Scientist: How does a small helical protein grip a surface where greasy side chains and prolines lie among charged groups, all of them costly to bury without a partner? That is the problem posed by this UPF0033 domain-containing protein from Halobacteria.

The target is: MPRVDVRGEICPRPALIVRQALADLDTGEILIVRGDYPPAEENLRRMCTKHGIDVTATETTAEADEFELKLQVTEMASLSEA

The starting minibinder is: SEEEDLLLEWVELLKDDDDPKGMVKRHVAYLVKKEAGKKKASESLLDKLADKFLDTFETVDEGDEEAAKEAYELFQNIIPALVKEAKQ

Backbone model:
């Protein structure tokens, strides 16, 4: 199960790193994202919802700004309009 | 160029967001807070910055390389200035 760590990254890189990683996944596959930049978490949630990717926060981050998201590609997913 | 690559990354991010002005404001506000500690930039200043960034950014989206370079330099220079202002 692939994982990406975007801690230490600031706008625009967290979302772009995650989008590239998601583009490599097939329907039903899951990406785990770890970050420490709260605006990126909000942006990832908005991007994923718009593009049909299920977002679940994993519980357990002890640090105030850190987050961990479970992103699951669905059959409705669309990541770009090429 | 690195500047052009970063701006293209911004293009993708802003085109994908339903509220791109809010996105820019949240990113800038967090960076100012992180660099300046507990102080925050004023909401009116953040609003004006986001408007200017988006206006310049629309010019970049049309493939104008000089505008893209100016927009990137503006973004790079504004955050340090806002951090300095927030420390007062």
């Amino acid at each position: 199960m692939p994982r990406v760590d975007v801690r230490g990254e600031i706008c625009p890189r967290p979302a772009l790193i995650v989008r590239q990683a998601l583009a490599d996944l097939d329907t039903g596959e899951i990406l785990i994202v770890r970050g420490d930049y709260p605006p990126a978490e909000e942006n990832l949630r908005r991007m994923c919802t718009k593009h049909g990717i299920d977002v679940t926060a994993t519980e357990t981050t002890a640090e105030a700004d850190e987050f961990e998201l479970k992103l699951q590609v669905t059959e409705m997913a669309s990541l770009s309009e090429a | 160029s690195e500047e052009e690559d970063l701006l293209l990354e911004w293009v993708e991010l802003l085109k994908d967001d339903d509220d791109p002005k809010g996105m820019v404001k949240r990113h800038v506000a967090y960076l100012v807070k992180k660099e300046a500690g507990k102080k925050k930039a004023s909401e009116s200043l953040l609003d004006k910055l986001a408007d200017k960034f988006l206006d310049t950014f629309e010019t970049v989206d049309e493939g104008d390389e000089e505008a893209a370079k100016e927009a990137y330099e503006l973004f790079q220079n504004i955050i340090p200035a806002l951090v300095k202002e927030a420390k007062q």

Colleague: Every effect comes from comparing predicted interfaces, so structures and outcomes alike are computed, not measured. The starting design has no reliable pose on the target.

Scientist: In the model, does the binder mutation L13I tighten or loosen the complex?

Colleague: Neither; the modelled complex fares about the same, so Leu13 stays. Moving the branch point of this helix 1 side chain leaves the pose just as uncertain.

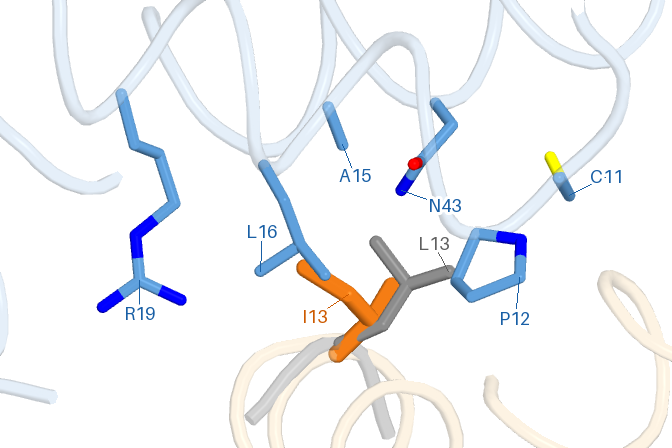
L13I near the target's Pro12, Ala15 and Leu16, with the old side chain gray, the new one orange and target residues blue. These views use one predicted model apiece and draw its polar contacts as dashes; the text counts only contacts that most of the models share.

Scientist: How does Y30W compare with the best design so far in predicted affinity?

Colleague: It outperforms it and is kept. A credible pose appears, with Trp30 in helix 2 resting on the target's Tyr37, Pro38 and Pro39. The larger indole probably covers this cluster of rings better than tyrosine can.

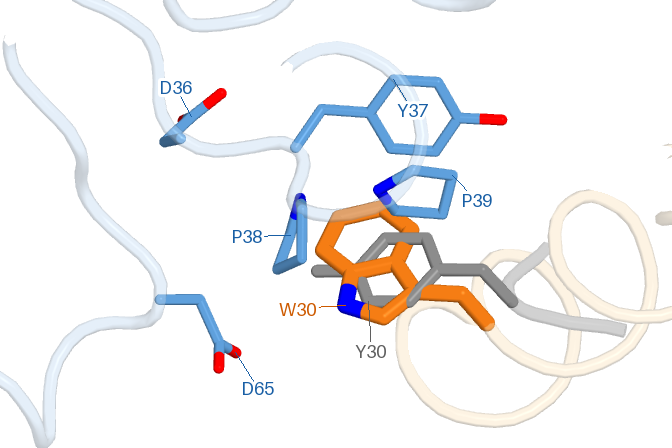
Y30W beside the target's Tyr37, Pro38 and Pro39.

Scientist: Would D5L+F75I make binding worse or better?

Colleague: Worse, in the prediction, so both are dropped. Asp5 in helix 1 lies against the target's Leu16, and Phe75 in helix 4 against its Cys11. The variant has no dependable pose. Removing the aromatic ring may cost packing, but either mutation could be responsible.

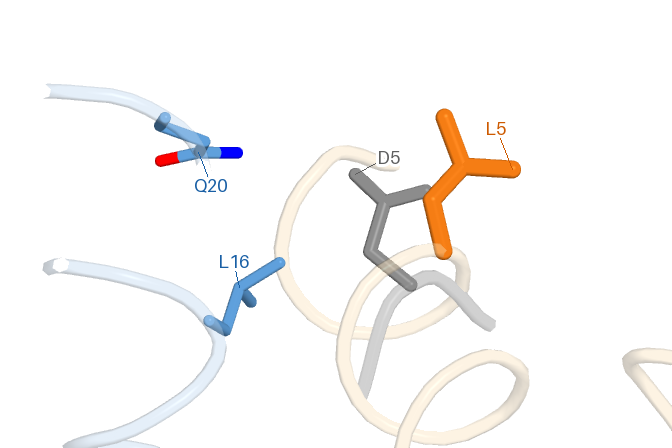
D5L near the target's Leu16 and Gln20, with the variant laid onto the earlier pose.

Scientist: What consequence does E2S+D17A+R26L have?

Colleague: Predicted binding becomes far weaker, and the set is discarded. The binder's Glu2, loop residue Asp17 and Arg26 form salt bridges with the target's Arg13, Arg46 and Glu42, respectively. All three charges go at once, and the pose becomes unreliable, so their individual worth is unclear.

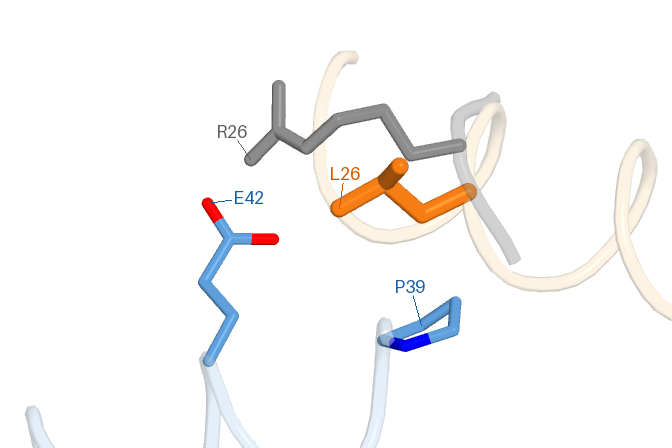
R26L near the target's Pro39 and Glu42, with the variant laid onto the earlier pose.

Scientist: Does E9A+H27Q+I78M improve binding?

Colleague: Yes, in the model, and all three carry forward. In helix 2, Gln27 retains histidine's packing and its hydrogen bonds to the target's Tyr37 and Asn43, adding backbone hydrogen bonds involving Tyr37 and Pro39. Ala9 in helix 1 still touches the target's Pro12 but gives up Ala15, Leu16 and a salt bridge to Arg19. Position 78 makes no lasting contact either way. The flexible amide may explain the gain, though it is not isolated.

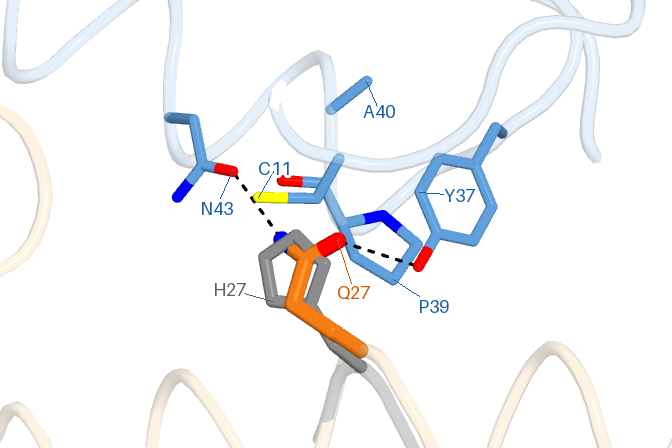
H27Q among the target's Cys11, Tyr37, Pro39 and Asn43.

Scientist: Does L31K tighten or loosen the modelled complex?

Colleague: It loosens it, so Leu31 stays. This helix 2 leucine sits against the target's Ile10 and Tyr37. Lysine keeps Ile10 and hydrogen-bonds to the target's Gly8 backbone, but the pose shifts, and the binder's Trp10 and Leu13 lose the target's Cys11 and Ala15. The new bond apparently cannot repay that disruption.

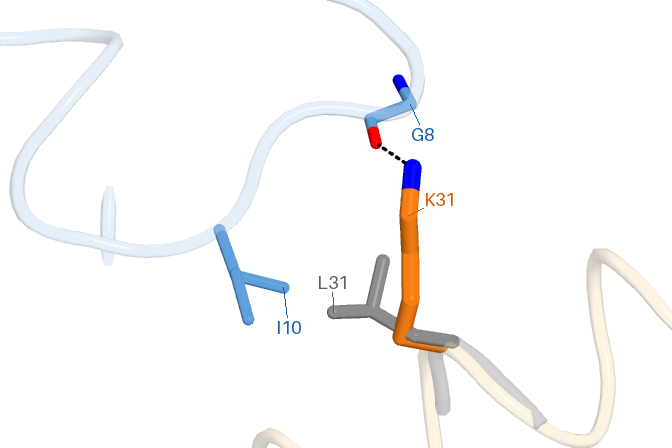
L31K near the target's Gly8 and Ile10, with the old binder laid onto the new pose.

Scientist: How does A9L+W10R+L31I compare with the best design so far?

Colleague: Its predicted affinity falls far short, and it is dropped. The binder's Ala9 and Trp10 cover the target's Pro12, with Trp10 also on Cys11, while Leu31 meets Ile10 and Tyr37. No convincing pose survives. Putting a charge where an indole covers nonpolar surface is a plausible cause, but the other mutations may contribute.

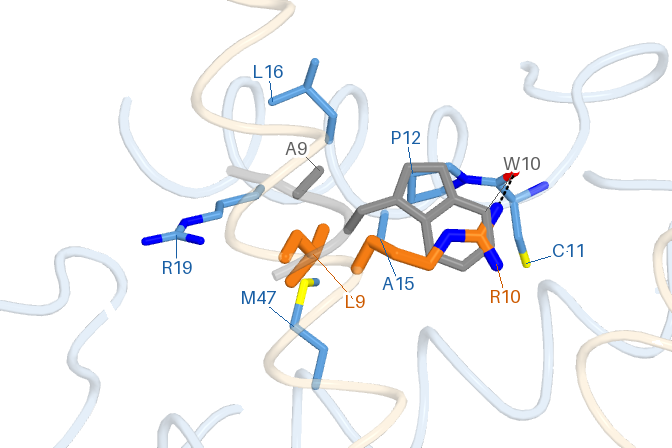
A9L+W10R near the target's Cys11, Pro12 and Leu16.

Scientist: Would L13V+R26A+L31H make binding worse or better?

Colleague: Far better, as predicted, and this becomes the best design so far. Val13 keeps the target's Pro12 and Ala15 but releases Asn43. Ala26 trades the salt bridge with the target's Glu42 for contact with Pro39, and His31 only grazes Ile10 and Tyr37. Meanwhile the binder's Asp16, Asp17 and Asp19 gain contacts with the target's Lys50, Asn43 and Arg46, respectively. Smaller side chains may let this acidic stretch settle in, but no single mutation can take credit.

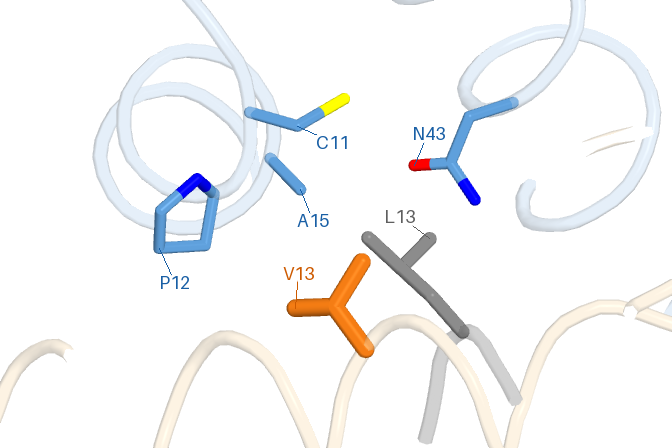
L13V beside the target's Pro12, Ala15 and Asn43.

Scientist: What does D17Y do to binding?

Colleague: Predicted binding becomes far weaker, so Asp17 stays. From the loop, it hydrogen-bonds to the target's Asn43 and forms a salt bridge with Arg46. With tyrosine, the model cannot place the binder confidently. A short carboxylate seems to suit this spot much better than a bulky neutral ring.

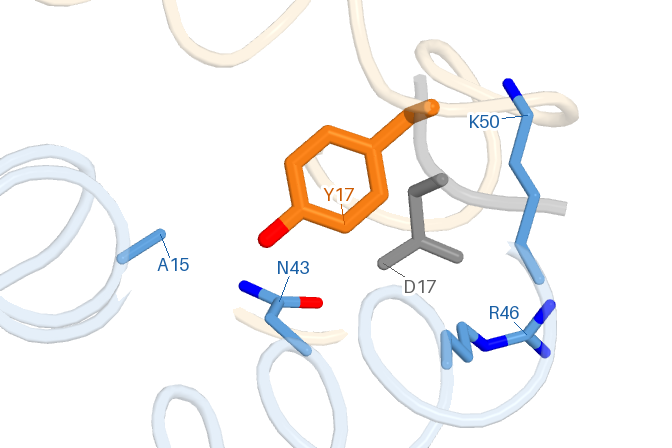
D17Y near the target's Asn43, Arg46 and Lys50.

Scientist: Does D19W+W30V+K34N improve binding?

Colleague: No, the prediction is far worse, and all three are rejected. Asp19 leans on the target's Arg46, Trp30 spans its Ile10, Tyr37 and Pro39, and Lys34 has no consistent partner. The pose becomes uncertain. Valine probably cannot replace the indole's broad face, although added bulk in the loop could also hurt.

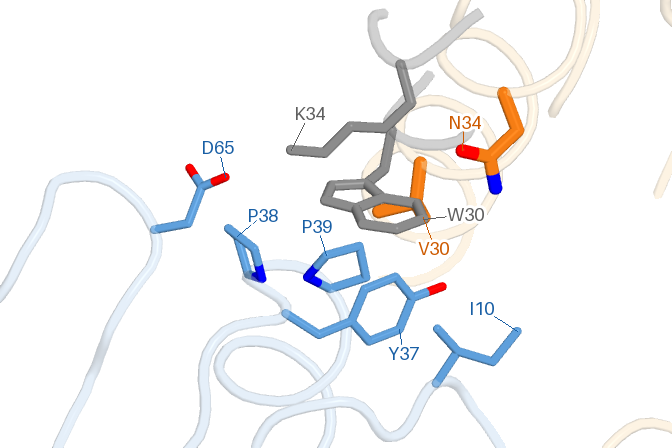
W30V+K34N near the target's Tyr37, Pro39 and Asp65, with the variant laid onto the earlier pose.

Scientist: Does L6T+L7A tighten or loosen the complex?

Colleague: It tightens the modelled complex, and both are kept. In helix 1, Leu6 rests against the target's Arg13, whereas Thr6 merely brushes Pro12. Position 7 has no stable target contact before or after. These contacts do not explain the gain.

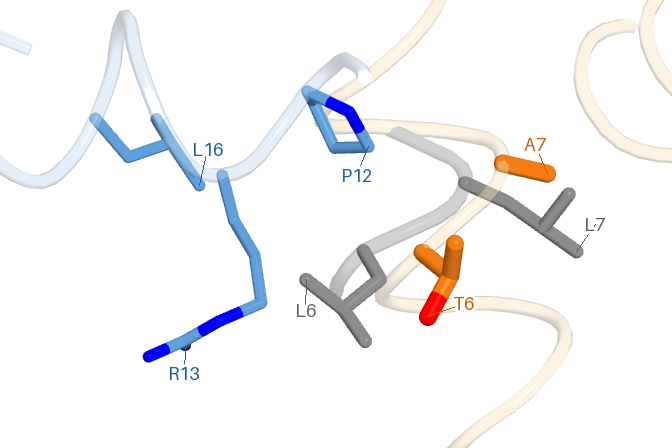
L6T+L7A near the target's Pro12, Arg13 and Leu16.

Scientist: How does Q27L compare with the best design so far?

Colleague: It falls far short in predicted affinity, so Gln27 stays. Glutamine now sits against the target's Cys11 and Pro39, and leucine even adds Tyr37. Yet the binder's Met23 loses the target's Pro39, Asp19 loses Arg46, and Asp18 loses its salt bridge to Lys50. Leucine may fit locally while unsettling its neighbours.

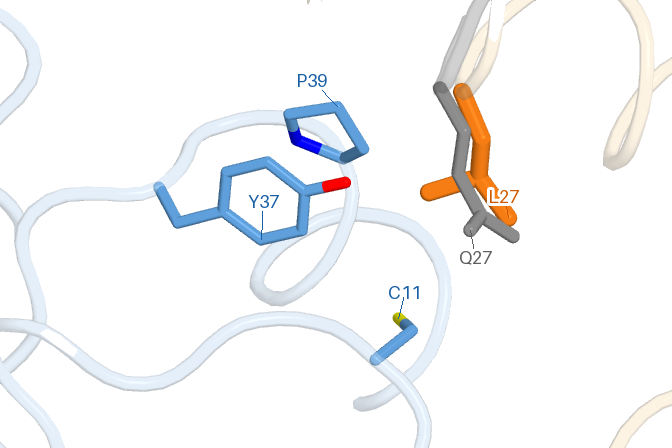
Q27L among the target's Cys11, Tyr37 and Pro39.

Scientist: Would K33Y make binding worse or better?

Colleague: Far worse in the model, and it is dropped. Lys33 in helix 2 only skims the target's Asp65, and tyrosine finds no regular partner. The pose shifts, costing the binder's Ala9 and Val13 their contacts with the target's Leu16 and Ala15. Positive charge may help here, though so faint a contact hardly explains the size of the loss.

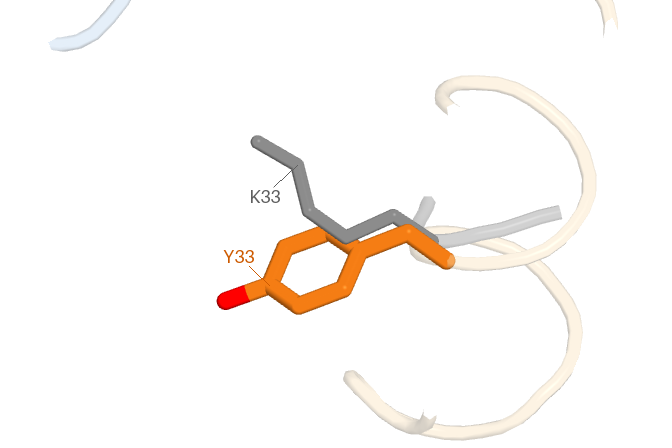
K33Y, with the old binder laid onto the new pose and no target residue close enough to draw.

Scientist: What consequence does D5A+D18T+L74M have?

Colleague: Essentially none; predicted binding is about the same, and they are not adopted. Thr18 in the loop lies against the target's Lys50 in place of aspartate's salt bridge. Positions 5 and 74 have no persistent contact. That bridge looks dispensable, unless the other mutations compensate.

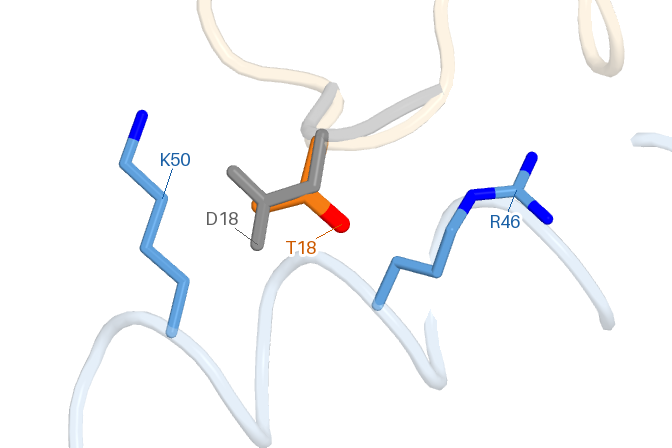
D18T near the target's Arg46 and Lys50.

Scientist: Does W10S+E12Y+A26I improve binding?

Colleague: No, it makes predicted binding far worse, and the set is discarded. It removes the indole covering the target's Cys11 and Pro12, removes the charge paired with its Arg19, and adds bulk beside its Pro39. Any of these could explain why no trustworthy pose remains.

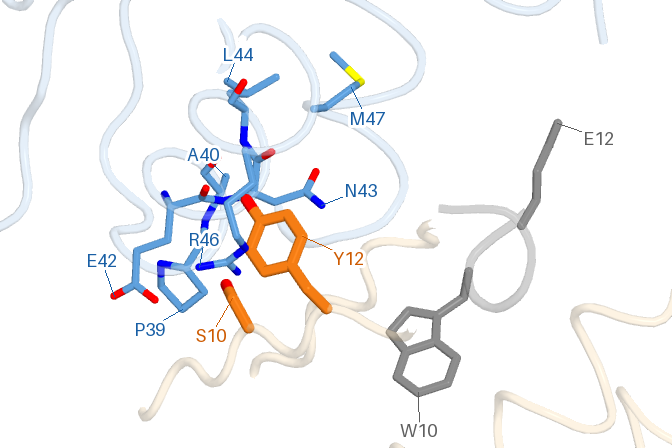
W10S+E12Y near the target's Pro39, Asn43 and Arg46, with the variant laid onto the earlier pose.

Scientist: Does E12K+D16F tighten or loosen the complex?

Colleague: It greatly loosens the modelled complex, so neither is kept. In helix 1, Glu12 pairs with the target's Arg19, while Asp16 bonds to its Lys50 and His51. The pose shifts, leaving both replacements against the target's Leu16, with Phe16 also on Arg19 and Ala82. The binder's Asp17 and Asp18 find other salt bridges, but these apparently cannot make up for two acids removed from a basic surface.

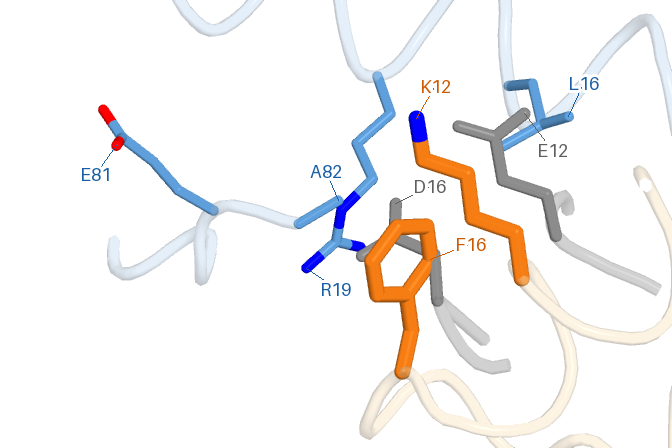
E12K+D16F near the target's Leu16, Arg19 and Ala82, with the old binder laid onto the new pose.

Scientist: How does Q27Y compare with the best design so far?

Colleague: Its predicted affinity falls far short, and glutamine remains. Tyr27 keeps the target's Cys11 and reaches Ile10 but leaves Pro39, as does the binder's Met23. Leucine also costs that Met23 contact, which suggests that a slender polar side chain best lets helix 2 seat itself.

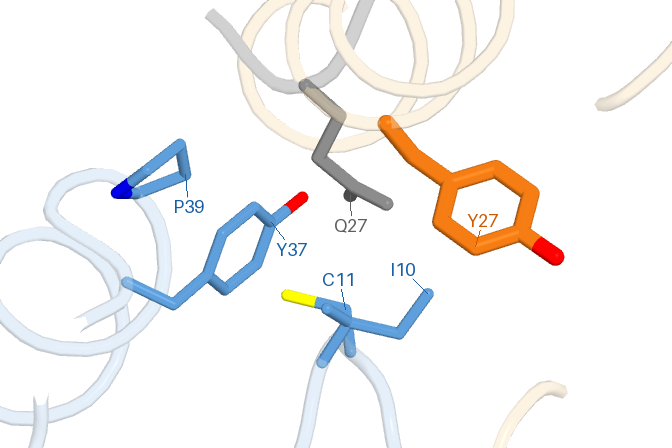
Q27Y among the target's Ile10, Cys11, Tyr37 and Pro39.

Scientist: Would K33R make binding worse or better?

Colleague: Neither, in the prediction, so Lys33 stays. Arg33 and the binder's Lys34 both form salt bridges with the target's Asp65, while Ala9 loses the target's Leu16. Retaining the charge seems tolerable, but extra bridges bring no net gain, perhaps because water competes for them.

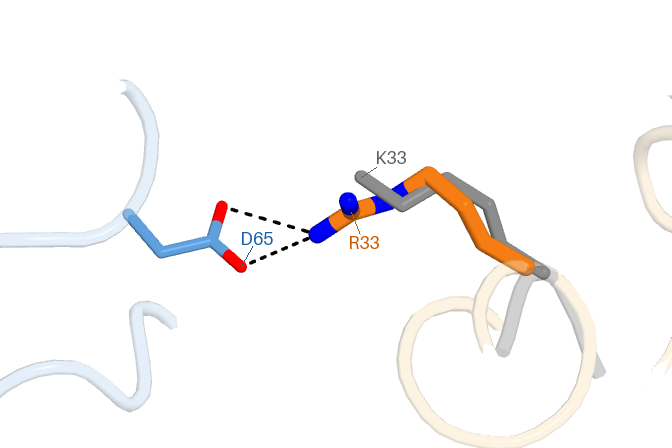
K33R beside the target's Asp65.

Scientist: Which design is best overall?

Colleague: The one carrying L6T+L7A+E9A+L13V+R26A+H27Q+Y30W+L31H+I78M. It has a confidently modelled interface and is predicted to bind far better than the start.

Its sequence is: SEEEDTALAWVEVLKDDDDPKGMVKAQVAWHVKKEAGKKKASESLLDKLADKFLDTFETVDEGDEEAAKEAYELFQNMIPALVKEAKQ

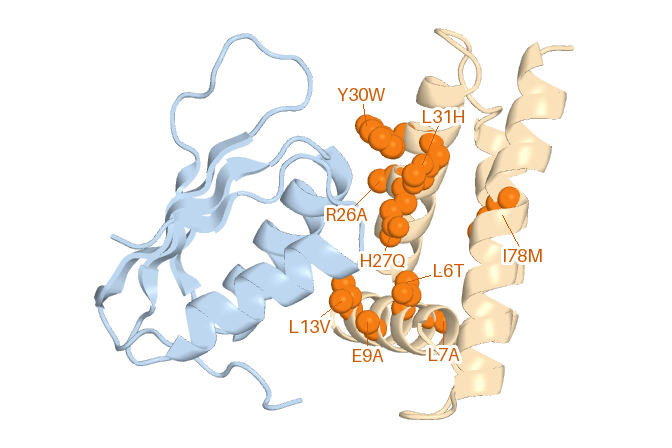
The final complex, with the target pale blue, the binder pale orange and side chains that differ from the start as orange spheres.

Scientist: What does this target want from a binder?

Colleague: The predictions favor nonpolar packing alongside an acidic stretch. The binder's Trp30 covers the target's Tyr37 and Pro39, Met23 meets Pro39 and Asn43, and Trp10 covers Cys11 and Pro12. Position 27 prefers glutamine to leucine or tyrosine. Small Ala9, Val13 and Ala26 fit against the target's Pro12, Ala15 and Pro39, and His31 touches its Ile10, though these arrive only in combined steps.

The binder's Glu12, Asp16 and Asp17 answer the target's Arg19, Lys50 and Arg46, with single-mutation evidence only for Asp17. The predictions argue against tyrosine at binder positions 17 or 33 and lysine at 31, and, less firmly, against replacing either tryptophan or the acids at 12 and 16. An added contact is worth little if the rest of the interface slips.